# An antibody Fv against the loops and helices of a YbaB/EbfC protein

The surface covered by this antibody Fv centered on a short serine-proline-arginine-glycine-aspartate loop, flanked by strands and by helices rich in charged side chains. It belonged to a YbaB/EbfC DNA-binding family protein from Cellulomonas. All complexes were modeled, and every binding outcome was predicted from them rather than measured.

Target sequence: MLPDMSVYSDPDEVLARVRDDIAAAQRRAVAAGEVRDRIDAIRGRASSPRGDVLVEVDVSGRLTDLELADEALDRGGRELSRLVVELVGRAGAEAGARAVAAMEEAFGADDGASAHLRAEVAQRWGATP

Starting Fv: VH: EVQLVESGGGLIQPGGSLRLSCVVSGFTSRLYVLSWIRQAPGKGLEWVSVIWSSGDTYYADSVKGRFTISRDSSQNTLYLQMNSLRAEDTAVYYCARMSGWEPAWGQGTLVTVSS VL: DIQMTQSPSPLSASVGDRVTITCQASQDIGSYLNWYQQKPGKAPKLLIHDASYLQAGVPSRFSGSGSGTDFTFTISSLQPEDIATYYCQQDETMPLTFGGGTKVEIK

Structure prediction before any mutation:
């Protein structure tokens, strides 16, 4: 960013560096948009061990599907409520882990955006599975 | 009535592979869970793997990376692909629906892993 | 993983005796505890689900109780056809785990 310490740098060389920097920034912006689209499509799912309750969430934790078999209703309201909350947490952790993997595939694990998302996912859902 | 019929067991050498099949009929619910459970001769029951109606799967640590559970929804058939077989995998393998309300077990198929 | 510990193993009793088998989970599993009966050469048969609910067609001499970590399976009056191995099994969380089994024999 700082210009060459030679205040007498070739103007064409400076312009080429600026053009390269702009092109690199544009490529990164396109990649970020593509990764964001992938992440928006990610769903996390979790099922009860008995298979009578299925929960699906997006990366933000928004519930996108809930399926209950008739026998799930026999668990009683308190237990069914506890189970759904537990499954939302597990589904969210799965969605977050997939989002981190997509980010790392696109930019690498050491990239600042990947590290930020990894930290956010850990804060929201705890350790990734 | 839910019915489960296993097949594909046999004698195999260590390091070999086998594919178990379980034909399932009589399901009335869209939500289900199917498991493979095994029992070594003279031993207790050991859960091996599960597949939910969602397609999600889970594996016992003893078989993870070597066994793959799958299903063919068009033929109502559950599979267990067993690779890198070891002597300790010798057992009767049961296909089972582990529902508290509509349980069902097959009769089992014997897998023997021996030189 | 949740360890399931059954006792006694084995168990000998006379026809007509009250038989009690206990099952202890290594952590709280609520009421997510099932009891199976397995006779030699046969597939396991579910007798009791959710700690205390008897499956259809299972004789009323079988019962179960408990919640949390401590569970009990009872045969109120042992019959000759009850000779089998009994397993507890939890389905609160993955992986599913079975107890080691209790073989019930007639004296």
């Amino acid at each position: 960013m700082l210009p060459d310490m030679s205040v007498y740098s070739d103007p064409d060389e400076v312009l080429a560096r600026v053009r390269d920097d702009i092109a690199a920034a544009q490529r990164r912006a396109v990649a970020a948009g593509e990764v964001r689209d992938r992440i928006d499509a990610i769903r996390g799912r979790a099922s009860s061990p008995r298979g009578d309750v299925l929960v699906e969430v997006d990366v933000s934790g928004r519930l996108t599907d809930l399926e209950l078999a008739d026998e799930a209703l026999d668990r009683g309201g308190r237990e069914l409520s506890r189970l759904v909350v537990e499954l939302v947490g597990r589904a969210g952790a799965e969605a977050g882990a997939r989002a981190v993997a997509a980010m790392e595939e696109a930019f690498g694990a050491d990239d600042g955006a990947s590290a930020h998302l990894r930290a956010e996912v850990a804060q929201r859902w705890g350790a990734t599975p | 009535e839910v019915q489960l019929v296993e097949s594909g067991g046999g004698l195999i050498q260590p390091g070999g592979s086998l594919r178990l099949s379980c034909v399932v009929s009589g399901f009335t619910s869209r939500l289900y869970v199917l498991s493979w459970i095994r029992q070594a001769p003279g031993k207790g029951l050991e859960w091996v793997s599960v597949i939910w109606s969602s397609g999600d799967t889970y594996y016992a640590d003893s078989v993870k990376g070597r066994f793959t559970i799958s299903r063919d929804s068009s033929q109502n058939t559950l599979y267990l692909q067993m690779n890198s077989l070891r002597a300790e995998d010798t057992a009767v393998y049961y296909c089972a629906r582990m529902s508290g309300w509509e349980p069902a077990w097959g009769q089992g198929t014997l897998v023997t892993v021996s030189s | 993983d949740i360890q399931m510990t059954q006792s006694p193993s084995p168990l000998s009793a006379s026809v007509g005796d009250r038989v009690t088998i206990t099952c202890q989970a290594s952590q709280d599993i609520g009421s997510y505890l099932n009891w199976y009966q397995q006779k030699p050469g046969k597939a396991p048969k579910l007798l009791i689900h959710d700690a205390s609910y008897l499956q259809a067609g299972v004789p009323s001499r079988f019962s179960g109780s408990g919640s949390g970590t401590d569970f009990t399976f009872t045969i109120s009056s042992l019959q000759p056809e009850d000779i089998a191995t009994y397993y507890c099994q939890q389905d609160e969380t993955m992986p599913l785990t079975f107890g080691g089994g209790t073989k019930v024999e007639i004296k």

Numbering is sequential along each chain. Binder residues are labeled heavy-chain or light-chain, and all others are the target's. Each mutant was built on and compared with the baseline, the best design up to that point.

## The central loop and its flanks

Heavy-chain W52F with light-chain Y32N gave far lower predicted affinity. In the baseline, the tryptophan lay against S47 and P49 and hydrogen-bonded to the S48 backbone, while the tyrosine touched R50 and hydrogen-bonded to R75 and E79. Phenylalanine lacks tryptophan's ring NH, which may have mattered, but the mutant could not be placed reliably and neither edit could be singled out.

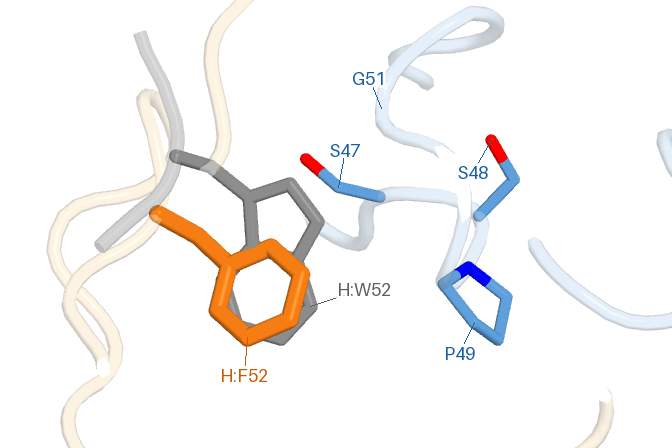
Heavy-chain W52F, with the old side chain gray, the new one orange, and target S47, S48, P49 and G51 blue. Throughout, dashed lines are the polar contacts of just the one model drawn; the text follows the consensus of the predictions, so the two can differ.

Predicted affinity was also far lower for heavy-chain R30H with heavy-chain Y32T. The arginine had formed a salt bridge with E67, whereas the tyrosine had only grazed G51. Histidine, shorter and mostly neutral, would be a poor substitute in that bridge, though no dependable model showed the new contacts.

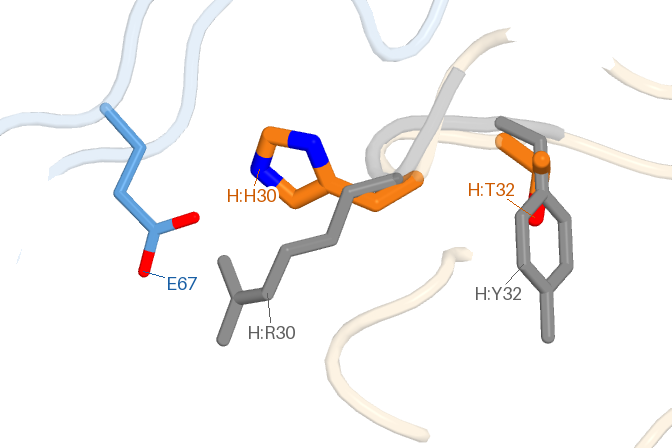
Heavy-chain Y32T and R30H with target E67.

Pairing heavy-chain W101R with light-chain Y32D left predicted affinity about the same, and the starting design remained the baseline. The tryptophan had rested on E71 and D74; arginine stayed against E71 and formed a salt bridge with D74. The aspartate traded tyrosine's hydrogen bonds for salt bridges to R50 and R75, but sat near the negative E79. Gains and costs may have canceled.

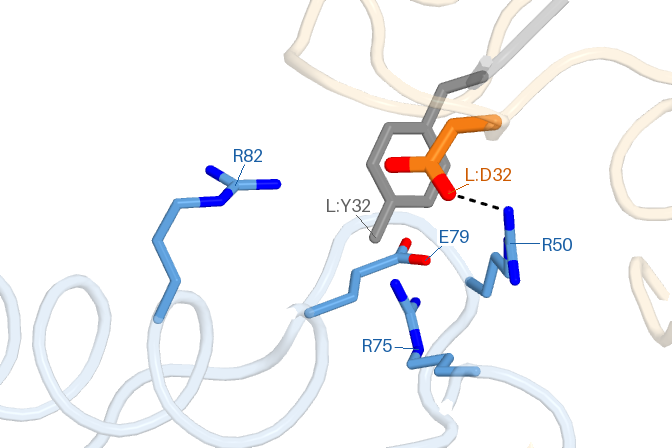
Light-chain Y32D among target R50, R75, E79 and R82.

The mutant carrying heavy-chain L31F and heavy-chain W52E had lower predicted affinity. Phenylalanine covered the same patch as leucine: D52, E67, L68 and A69. Glutamate hydrogen-bonded to S47 but gave up tryptophan's packing and its bond to the S48 backbone, making it the likelier cause.

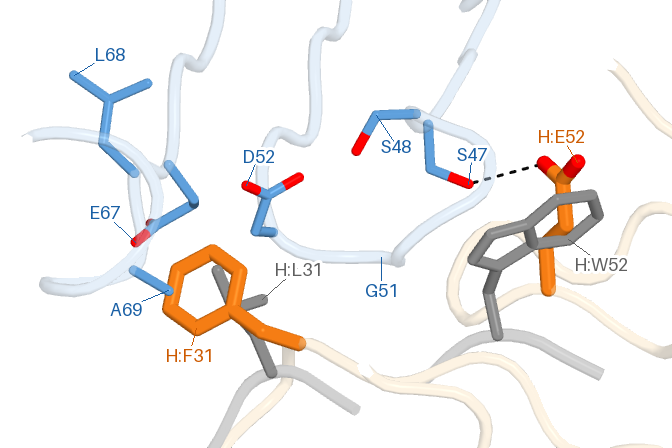
Heavy-chain L31F and W52E with target S47, S48, D52 and E67 to A69.

Heavy-chain L31F, this time with light-chain D50N, again lowered predicted affinity. The phenylalanine kept leucine's contacts except D52, and asparagine reduced a salt bridge with R50 to a neutral hydrogen bond. This suggested that R50 preferred a charged partner, although heavy-chain W101 also slipped off D74.

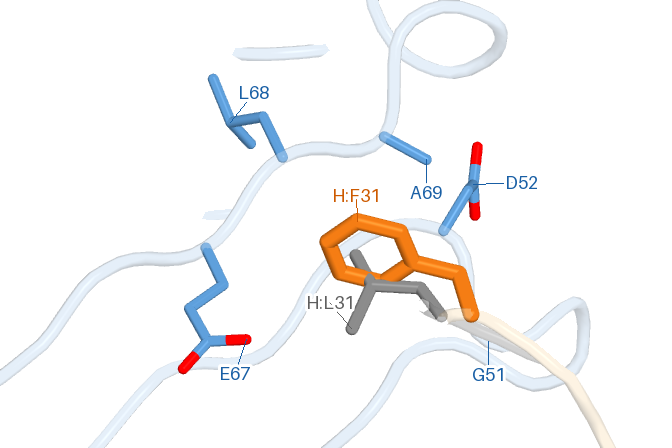
Heavy-chain L31F beside target G51, D52 and E67 to A69.

With heavy-chain W52M and light-chain D91Y, predicted affinity was far lower. The edits removed both the ring that had covered S47 and P49 and an aspartate paired with R50. Loosening two holds on one loop was a plausible explanation, but the mutant's position was too uncertain to confirm it.

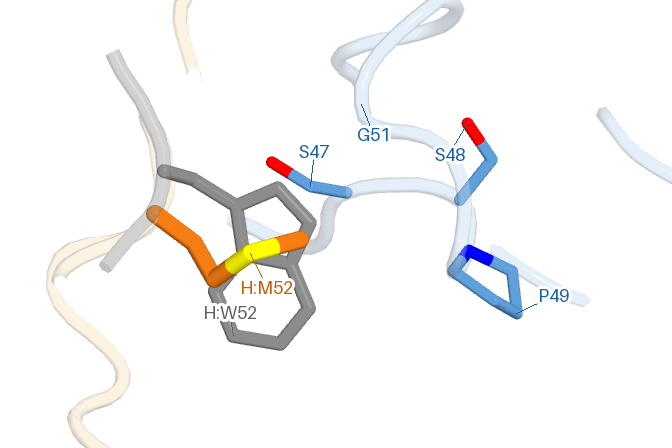
Heavy-chain W52M with target S47, S48, P49 and G51.

## The strands and the helical face

Heavy-chain S54N with heavy-chain G100S gave higher predicted affinity and became the baseline. Asparagine lay against L54 as serine had, and the new serine just reached E71, where glycine had made no lasting contact. The benefit may have come through their neighbors: heavy-chain D56 gained a salt bridge with R45, and heavy-chain S99 a hydrogen bond to E71.

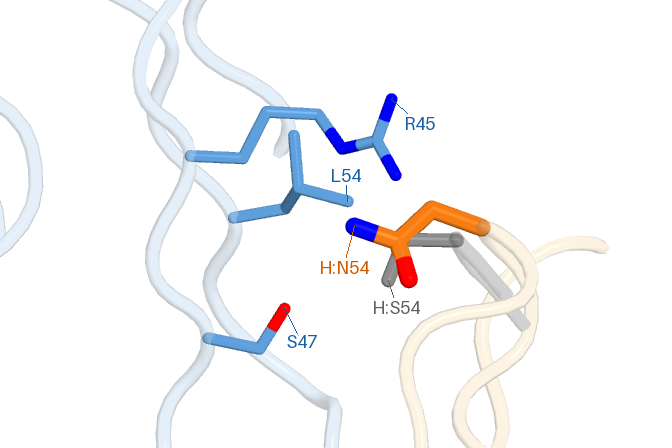
Heavy-chain S54N near target R45, S47 and L54.

For heavy-chain V33A with light-chain T93E, predicted affinity was higher again, and both edits were kept. Alanine preserved valine's contact with R50, while glutamate brushed P49, as threonine had, and also R90. Nearby, heavy-chain S100 gained hydrogen bonds to E71 and light-chain E92 a salt bridge with R82, though light-chain Y32 stopped packing against R50 and R75. The interface seemed to have settled into better polar pairing.

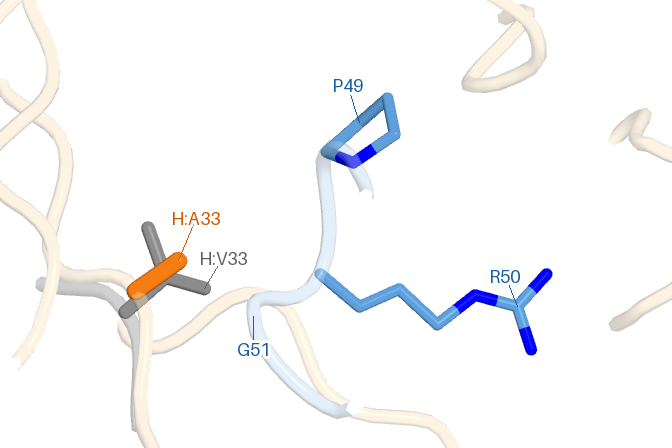
Heavy-chain V33A beside target P49, R50 and G51.

Light-chain G30Y and light-chain Y32N together raised predicted affinity and entered the baseline. The new tyrosine leaned on R82, where glycine had offered no side chain, and asparagine retained the hydrogen bonds to R75 and E79. Heavy-chain M98 also came against R50. Aromatic rings suit arginine's flat charged group, which may have helped. The asparagine's acceptance here pointed to heavy-chain W52F in the first mutant's decline, although the backgrounds differed.

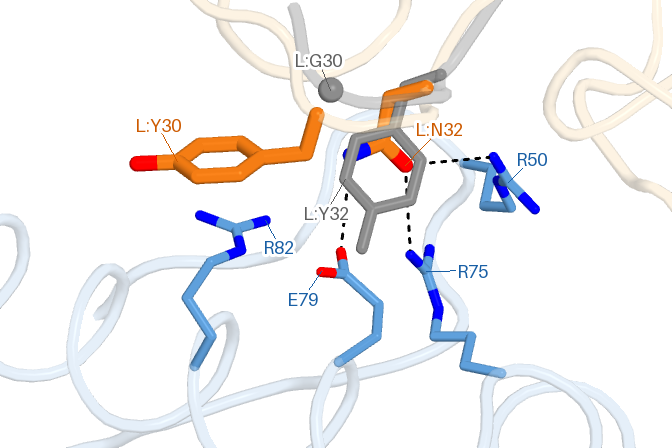
Light-chain Y32N and G30Y with target R50, R75, E79 and R82.

## The E67 to A69 patch and P49

Heavy-chain L31K with light-chain Y30Q made predicted affinity far lower. Glutamine still lay against R82 and added a hydrogen bond, but lysine held none of leucine's contacts with E67, L68 and A69. The salt bridge from heavy-chain R30 to E67 disappeared, as did heavy-chain packing around R50. Despite the acidic E67, this patch appeared to prefer a nonpolar partner.

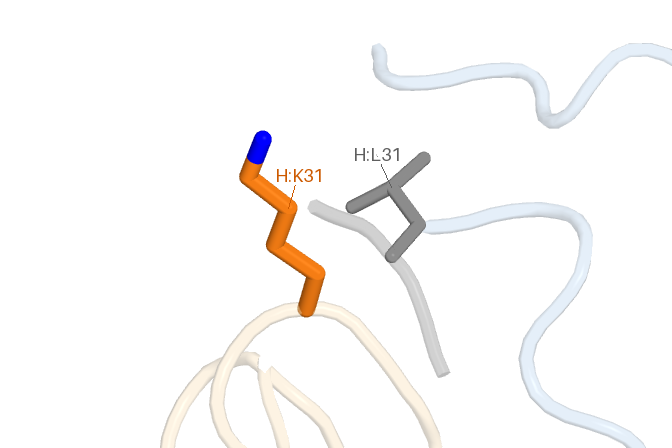
Heavy-chain L31K, with the old binder overlaid on the new pose and no target residue near enough to draw.

Predicted affinity was essentially unchanged by light-chain E93F with light-chain L96N, and neither was adopted. Phenylalanine skimmed P49 and R90 just as glutamate had, while asparagine loosened leucine's contact with P49. A new hydrogen bond from heavy-chain W52 to the P49 backbone may have compensated.

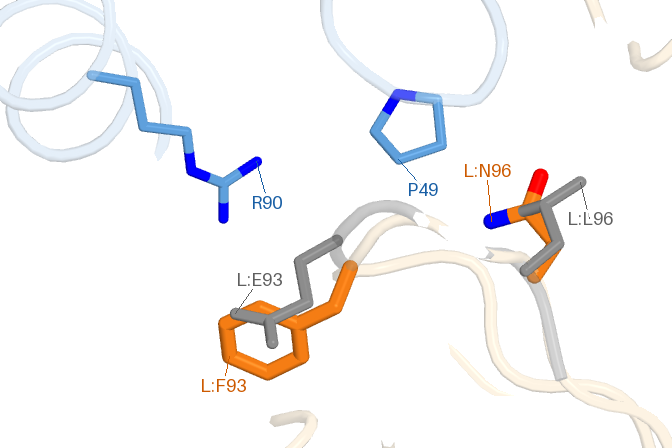
Light-chain E93F and L96N near target P49 and R90.

Combining heavy-chain Y32Q with heavy-chain S99R resulted in lower predicted affinity. Glutamine settled against G51 and A69, engaging more than tyrosine had, but arginine lost serine's hydrogen bond to E71 and formed no salt bridge in return. Heavy-chain L31 also left its patch, which probably added to the cost.

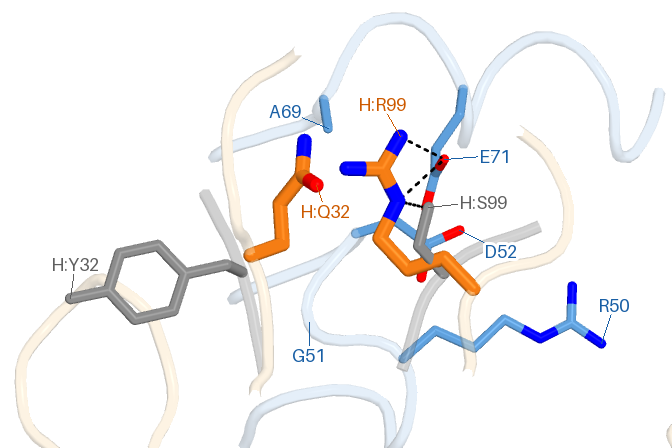
Heavy-chain Y32Q and S99R with target R50, G51, D52, A69 and E71.

## Charged side chains along the helices

The mutant with heavy-chain R30K and heavy-chain W101R roughly matched the baseline in predicted affinity and did not replace it. Lysine dropped the salt bridge to E67. The new arginine, like tryptophan, lay along D70 and E71, and it turned a hydrogen bond with D74 into a salt bridge. One bridge may have offset the other.

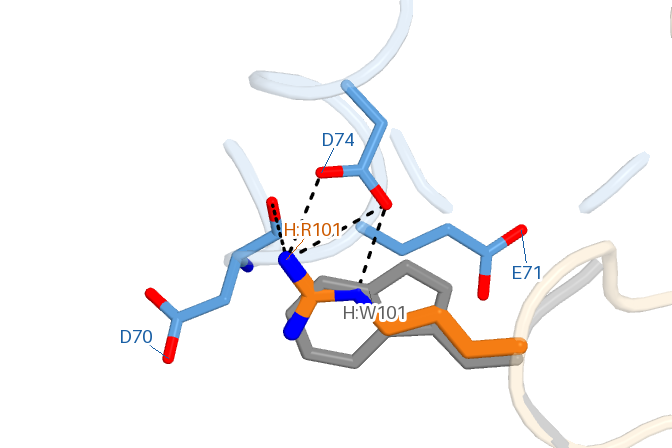
Heavy-chain W101R beside target D70, E71 and D74.

Light-chain D91T with light-chain E93D also left predicted affinity about level, so the baseline stood. Threonine gave up the salt bridge to R50, while aspartate formed one with R90, which glutamate had scarcely reached. This looked like another even exchange, with light-chain D50 still serving R50.

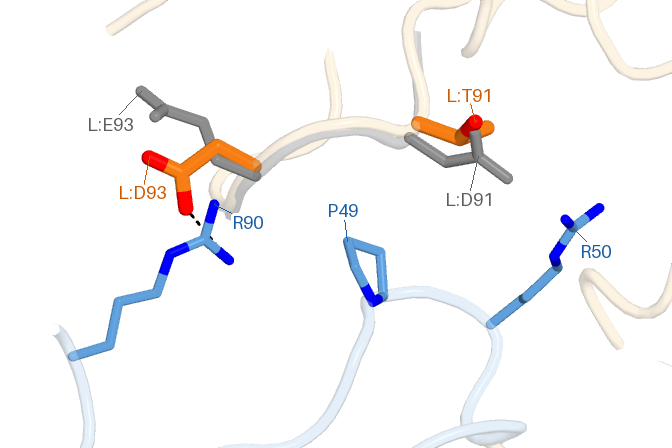
Light-chain E93D and D91T with target P49, R50 and R90.

Predicted affinity was lower with heavy-chain W101N and light-chain Y30K. The short asparagine only grazed E71, where tryptophan had spanned D70, E71 and D74. Lysine kept tyrosine's contact with R82 but brought two positive charges together, and light-chain N32 lost its hydrogen bonds to R75 and E79. Either edit could have been responsible.

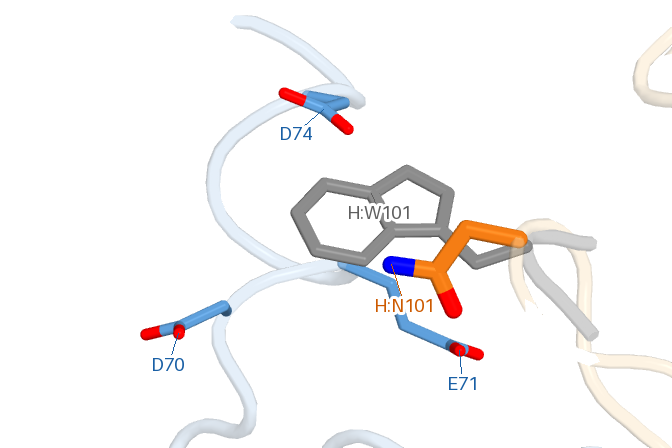
Heavy-chain W101N beside target D70, E71 and D74.

## The interface as a whole

The best design carried heavy-chain V33A, S54N and G100S with light-chain G30Y, Y32N and T93E. Its predicted affinity was far higher than the starting design's, and its interface was modeled with confidence.

Final Fv: VH: EVQLVESGGGLIQPGGSLRLSCVVSGFTSRLYALSWIRQAPGKGLEWVSVIWSNGDTYYADSVKGRFTISRDSSQNTLYLQMNSLRAEDTAVYYCARMSSWEPAWGQGTLVTVSS VL: DIQMTQSPSPLSASVGDRVTITCQASQDIYSNLNWYQQKPGKAPKLLIHDASYLQAGVPSRFSGSGSGTDFTFTISSLQPEDIATYYCQQDEEMPLTFGGGTKVEIK

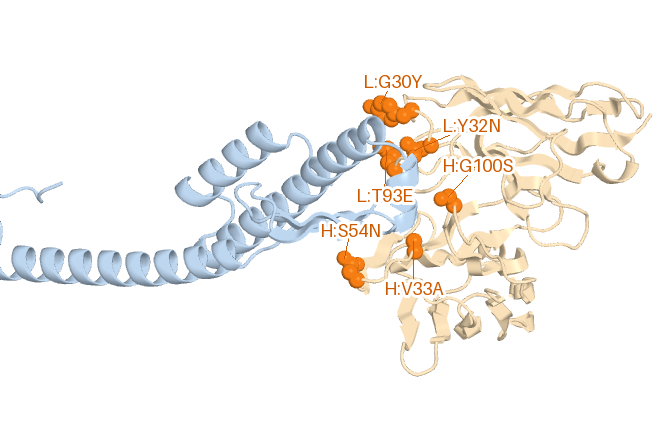
The final complex, with the target pale blue, the binder pale orange and side chains that differ from the start as orange spheres.

Because edits came in pairs, preferences at single positions remained inferences. At the central loop, the predictions favored tryptophan at heavy-chain 52, against S47 and the S48 backbone, and acidic partners for R50 at light-chain 50 and 91, the latter apparently dispensable when R90 gained a salt bridge. On the E67 to A69 patch they favored leucine at heavy-chain 31, with heavy-chain R30 pairing with E67.

Along the helices, they favored small hydrogen-bonding side chains at heavy-chain 99 and 100 for E71, a large tryptophan or arginine at heavy-chain 101 to reach D74, and tyrosine at light-chain 30 against R82, with asparagine at light-chain 32 bonding to R75 and E79. The edits to avoid, on these predictions, were replacing heavy-chain W52, putting lysine at heavy-chain 31 or light-chain 30, neutralizing light-chain D50, and making heavy-chain 99 bulky or heavy-chain 101 short.